# Designing a minibinder against an Imm30 family immunity protein

The target was an Imm30 family immunity protein from Nostoc sp.

Target sequence: MNQNNLLAILRQNRLMQTQQQVTDFENALAEIANNPEQQNLSAYHLILDGQCQQPEVMFSLIDFLESFDIEEQIAAFIKVVPQLMINAPEWTKIIHDRILNDDSAFM

Starting binder sequence: SEAIREALDAALDELEDIVKEALEKGEEPNPDELSEVFEKRFKAMKEVKPELAGLSDEEIKKILDEELETFREELKEAIEKAKKAKEAKQ

All structures and outcomes here were predicted by computer, and none was tested experimentally.

1. Carrying Leu12→Ile/Val19→Leu/Arg41→Trp, the modelled complex appeared less stable than that of the starting binder, the initial reference. On the binder's second helix, Arg41 had hydrogen-bonded to the backbone of target Ile78 and Lys79. Tryptophan gave up those bonds and reached toward target Phe77, Val81 and His96 as the binder shifted. On the first helix, Ile12 traded target Val81, Met85 and His96 for Lys93, while Leu19 lost target Ile86.

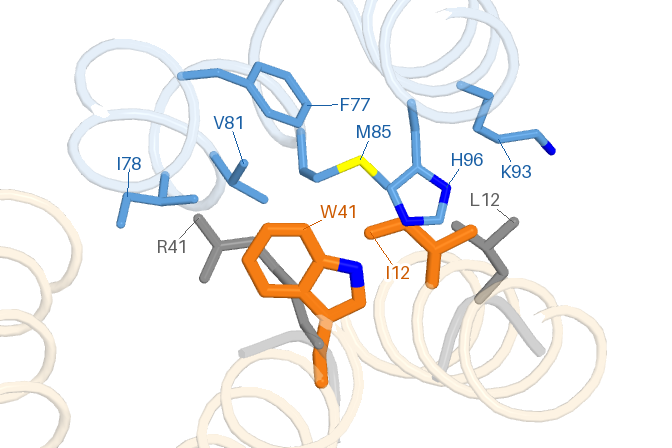
Arg41→Trp and Leu12→Ile near target Phe77, Val81 and His96, with the old binder overlaid on the new pose (old side chains gray, new ones orange, target residues blue). Only one of the repeated predictions is pictured each time, with dashes for its possible hydrogen bonds; the text counts only contacts that most of the models share.

2. With Glu2→Asp/Leu12→Asp/Arg41→Tyr applied, binding was predicted to drop sharply. No reliable binding mode emerged. Binder Glu2 had only grazed the target, so the likelier causes were a charge in Leu12's largely hydrophobic site and the loss of Arg41's hydrogen bonds.

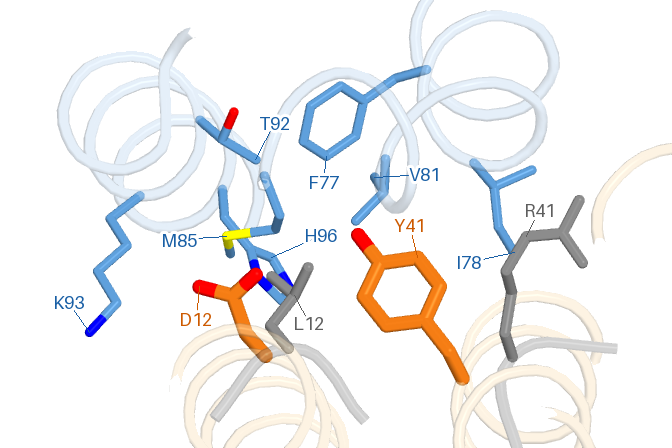
Arg41→Tyr and Leu12→Asp, with target Ile78, Val81, Met85 and His96.

3. As for Arg5→Ala/Arg41→Ile/Glu74→Gln, predicted binding suffered badly, and the mutant could not be placed with confidence. Arg5, on the first helix, had rested against target Leu100 and Phe106, and Glu74, on the fourth, had hydrogen-bonded to target Gln83. Alanine has little reach and isoleucine's side chain cannot hydrogen-bond, so several contacts may have failed together.

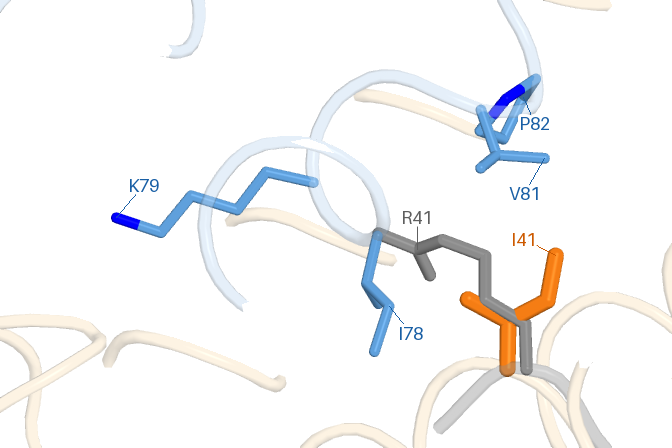
Arg41→Ile beside target Ile78, Lys79, Val81 and Pro82.

4. The short version for Arg41→Gln/Phe71→Leu/Glu74→Gln: much worse predicted binding. The mutant's position on the target was uncertain. In the reference, Phe71 on the fourth helix covered target Pro82 and Ile86, a nonpolar patch that leucine might fill less well, though its effect could not be separated from the others.

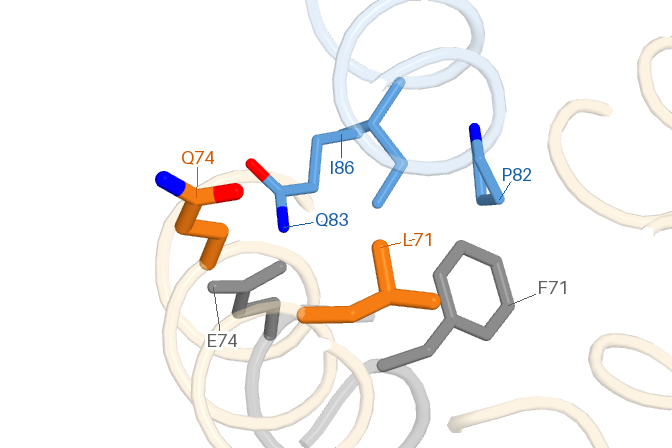
Phe71→Leu and Glu74→Gln, with target Pro82, Gln83 and Ile86.

5. Against the reference, the Arg5→Gly/Asp9→Ala/Val19→Ala mutant lost heavily on predicted affinity. No convincing complex formed. These first-helix side chains had touched target Leu100 and Phe106, hydrogen-bonded to target His96, and leaned on target Met85 and Ile86, respectively. Trimming them probably removed contact along the helix, which glycine may also have loosened.

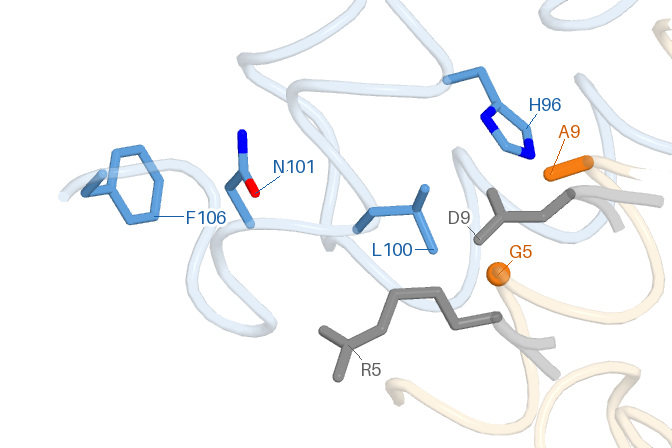
Arg5→Gly and Asp9→Ala, with target His96, Leu100 and Phe106.

6. With Arg41→Gln alone, the modelled complex appeared less stable than the reference. Glutamine still touched target Ile78 and Pro82 and bonded to the Ile78 backbone, but the bond to target Lys79 was gone. Binder Arg5 gained a salt bridge to target Asp103, evidently too little compensation. Arginine's long reach and multiple hydrogen-bond donors seemed better suited to this stretch of backbone.

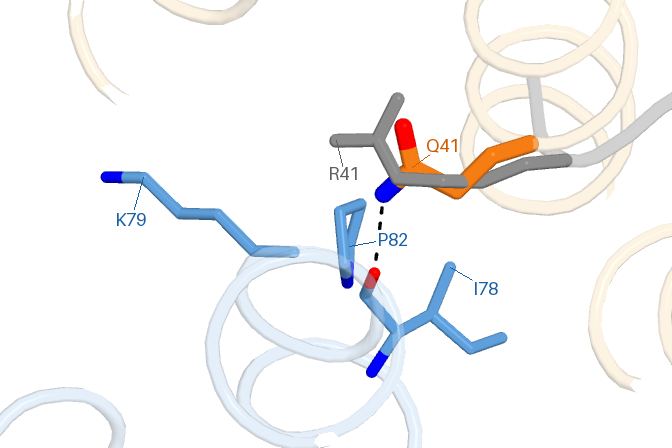
Arg41→Gln beside target Ile78, Lys79 and Pro82.

7. When Arg41→Gln/Met45→Leu/Glu77→Lys was applied, computed binding fell steeply. Gln41 again lacked the bond to target Lys79, and Leu45, one turn along the second helix, kept target Ala75 and Ile78 but also let go of Lys79. Binder position 77 made no lasting contact before or after. A looser second-helix grip may have contributed, although these modest changes did not fully explain so large a fall.

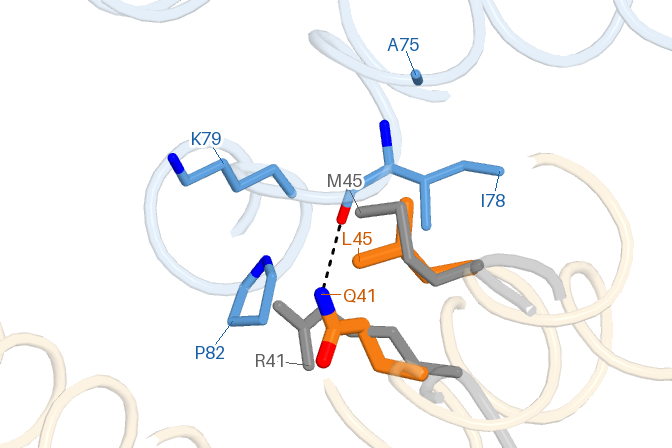
Arg41→Gln and Met45→Leu, with target Ala75, Ile78, Lys79 and Pro82.

8. In the case of Asp9→Thr/Glu14→Ala/Lys49→His, predicted binding suffered greatly, leaving no trustworthy structure. Binder Asp9 had bonded to target His96, the loop residue Lys49 had touched target Ala75, and Glu14 had no regular partner. Losing the His96 bond was one possible cause.

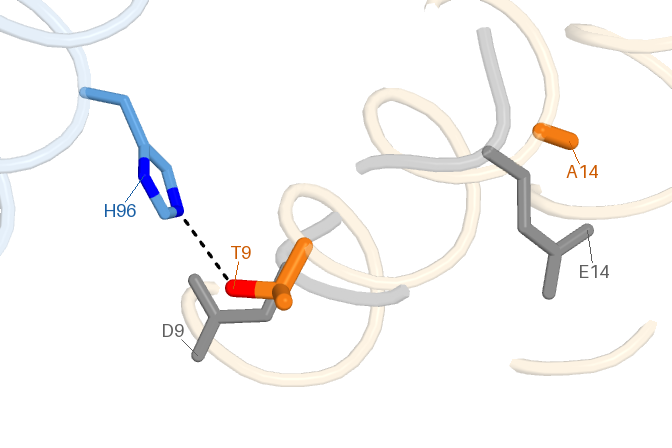
Asp9→Thr and Glu14→Ala, with target His96.

9. The verdict on Ser1→Tyr/Met45→Phe/Val48→Asn: far weaker expected binding. The mutant found no well-defined placement. Binder Ser1 had only brushed the target, whereas Met45 and Val48 together covered target Ile74, Ala75 and Ile78. A rigid ring and a polar amide may have been poor fits for that hydrophobic surface.

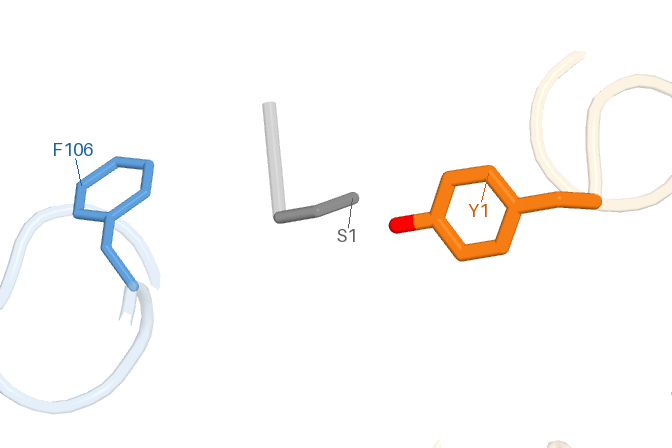
Ser1→Tyr near target Phe106, with the mutant overlaid on the earlier design's pose.

10. Against the reference, the Leu12→Val mutant won on predicted affinity. Leucine had touched target Val81, Met85 and His96, while the shorter valine sat against target Phe77 and His96. Elsewhere, binder Ile4 picked up target Phe106 and binder Asp13 formed a salt bridge with target Lys93, although binder Leu15 lost target Met85. The smaller side chain may have let the first helix settle more favorably. This mutant became the reference.

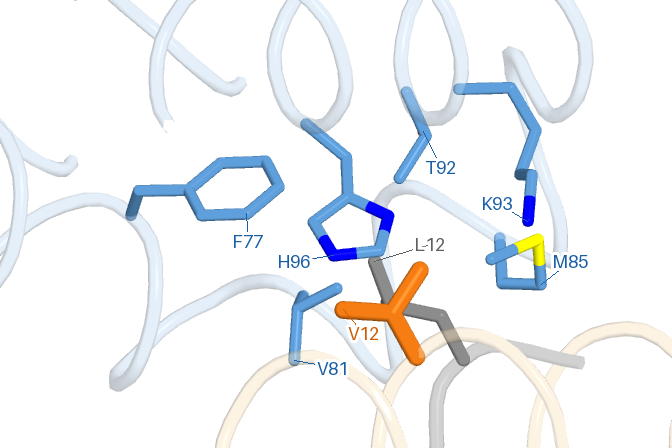
Leu12→Val among target Phe77, Val81, Met85, Lys93 and His96.

11. Carrying Met45→Arg, the modelled complex appeared far less stable than the new reference. Methionine had lain across target Ala75, Ile78 and Lys79, but arginine held no consistent contact. The binder moved, losing the recently gained contacts of its Ile4 and Asp13. A positive charge probably fitted poorly on a largely nonpolar patch beside a lysine.

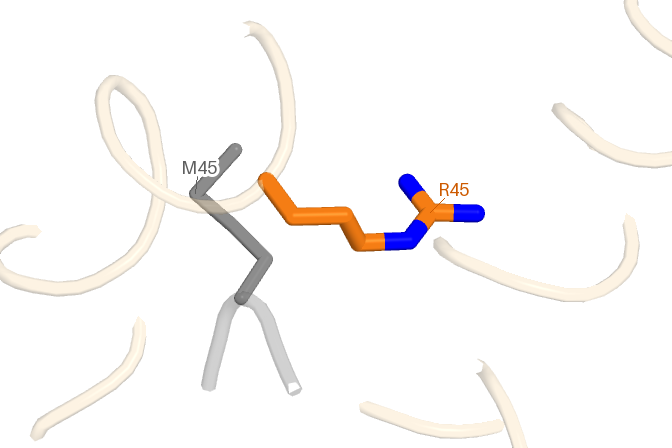
Met45→Arg, with the old binder overlaid on the new pose and no target residue near enough to draw.

12. With Arg41→Gln/Met45→Leu/Ser56→Thr applied, binding was predicted to go down. This time Leu45 kept methionine's partners, and binder loop position 56 remained without a steady contact. Gln41, however, lost the backbone hydrogen bonds and merely skimmed target Ile78, making it the likeliest cause.

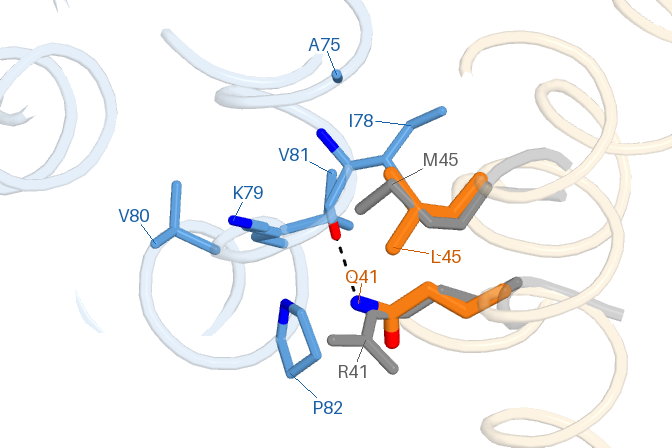
Arg41→Gln and Met45→Leu near target Ala75, Ile78, Lys79 and Pro82.

13. As for Phe38→Met/Arg41→Tyr/Lys49→Pro, predicted binding suffered severely. Met38 on the second helix still touched target Pro82, but Tyr41 lay against target Ile78 and Val81 without arginine's hydrogen bonds. The binder shifted, and its residues 45, 48 and 49 all left target Ala75. As in the tryptophan mutant, aromatic packing seemed a poor substitute for the backbone bonds.

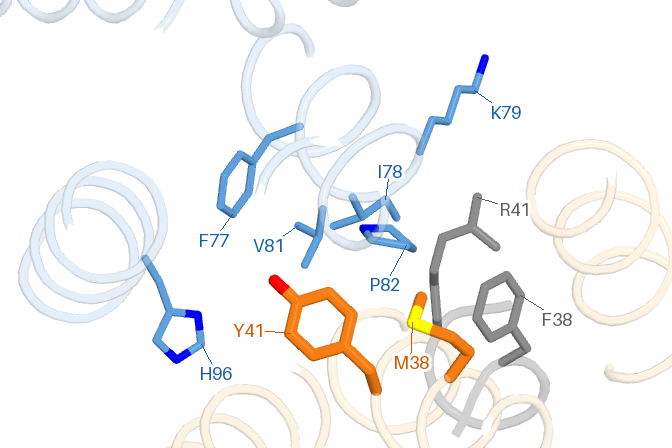
Arg41→Tyr and Phe38→Met, with target Ile78, Lys79, Val81 and Pro82.

14. The short version for Ile4→Phe/Lys49→Arg/Thr70→Glu: better predicted binding. On the first helix, Ile4 had touched only target Phe106, while the larger phenylalanine also reached the hydrophobic Ile74 and Ile99. In the loop, Arg49 exchanged contact with target Ala75 for a salt bridge to target Glu72. Position 70 on the fourth helix had no steady partner either way, though neighboring Phe71 gained target Gln83. The ring and the salt bridge were both plausible contributors, but neither was tested alone. All three replacements joined Val12 in the reference.

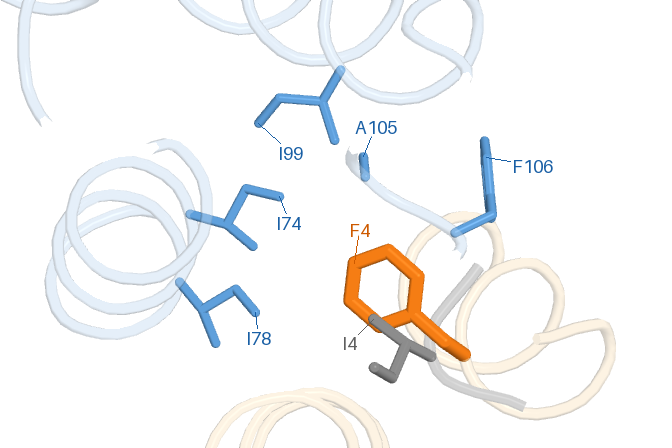
Ile4→Phe among target Ile74, Ile78, Ile99 and Phe106.

15. Against that reference, the Asp9→Glu/Val12→Pro/Glu74→Ala mutant lost by a wide margin on predicted affinity. Glu9 touched target Leu100 instead of bonding to His96, and Ala74 could not hydrogen-bond to target Gln83. Pro12 kept target His96 but lost Lys93, whose salt bridge with binder Asp13 also disappeared. Proline may additionally have distorted the first helix.

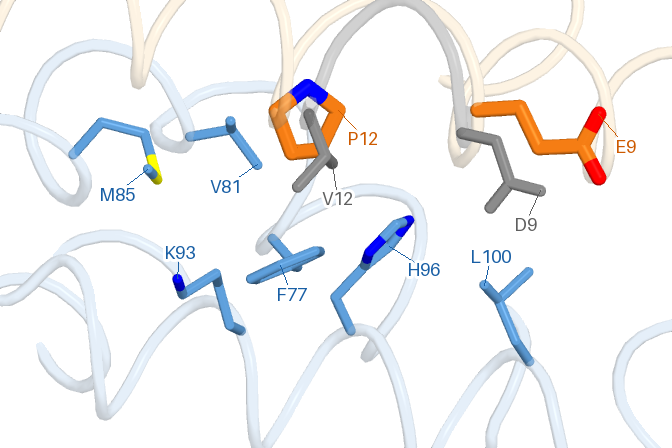
Val12→Pro and Asp9→Glu, with target Lys93, His96 and Leu100.

16. Carrying Arg5→Trp/Phe38→Leu/Phe71→Met, the modelled complex appeared much less stable than the reference, with no dependable arrangement. Binder Arg5 had rested on target Phe106, and both phenylalanines had met target Pro82. Removing the two rings may have uncovered that proline, while tryptophan may have crowded its site.

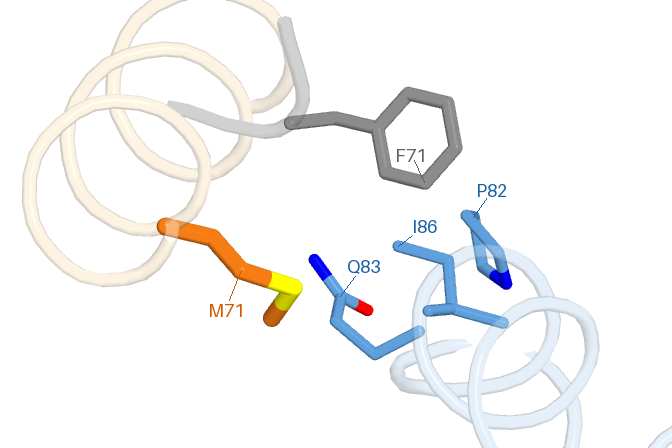
Phe71→Met near target Pro82, Gln83 and Ile86, with the mutant overlaid on the earlier design's pose.

The best design overall was mutant 14, carrying Ile4→Phe/Leu12→Val/Lys49→Arg/Thr70→Glu, and it was predicted to bind far better than the starting binder.

Final binder sequence: SEAFREALDAAVDELEDIVKEALEKGEEPNPDELSEVFEKRFKAMKEVRPELAGLSDEEIKKILDEELEEFREELKEAIEKAKKAKEAKQ

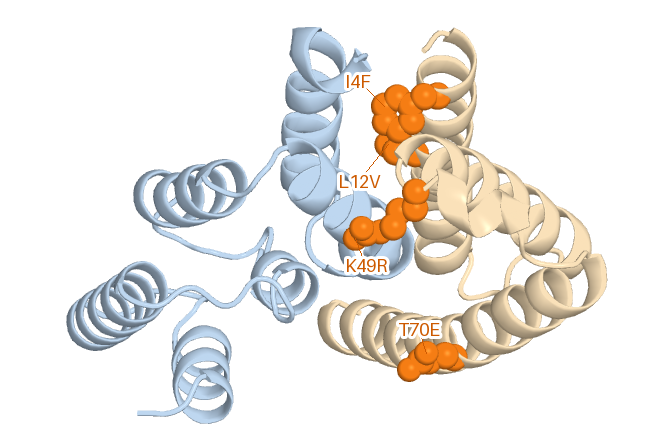
The whole final complex, with the target pale blue, the binder pale orange and side chains that differ from the start as orange spheres.

For this target, the predictions favored a hydrophobic face supported by specific polar contacts. Single replacements gave the clearest evidence: valine over leucine at binder position 12, methionine over arginine at 45, and arginine over glutamine at 41, where it bonded to the backbone of target Ile78 and Lys79. The best model also placed binder Phe4 against target Ile74, Ile99 and Phe106, and binder Phe38 and Phe71 around target Pro82. The binder's Leu8, Leu15, Val19, Val48 and Leu75 completed the nonpolar face. Around it, binder Asp9 paired with target His96, Asp13 and Glu16 with target Lys93, Arg49 with target Glu72, and Glu74 with target Gln83.

The predictions argued against replacing binder Arg41, since every mutant that did so fared worse, and against a positive charge at 45. More tentatively, because these replacements came in groups, they disfavored aspartate or proline at 12, changes to Arg5 or Asp9, and removing the rings at 38 and 71.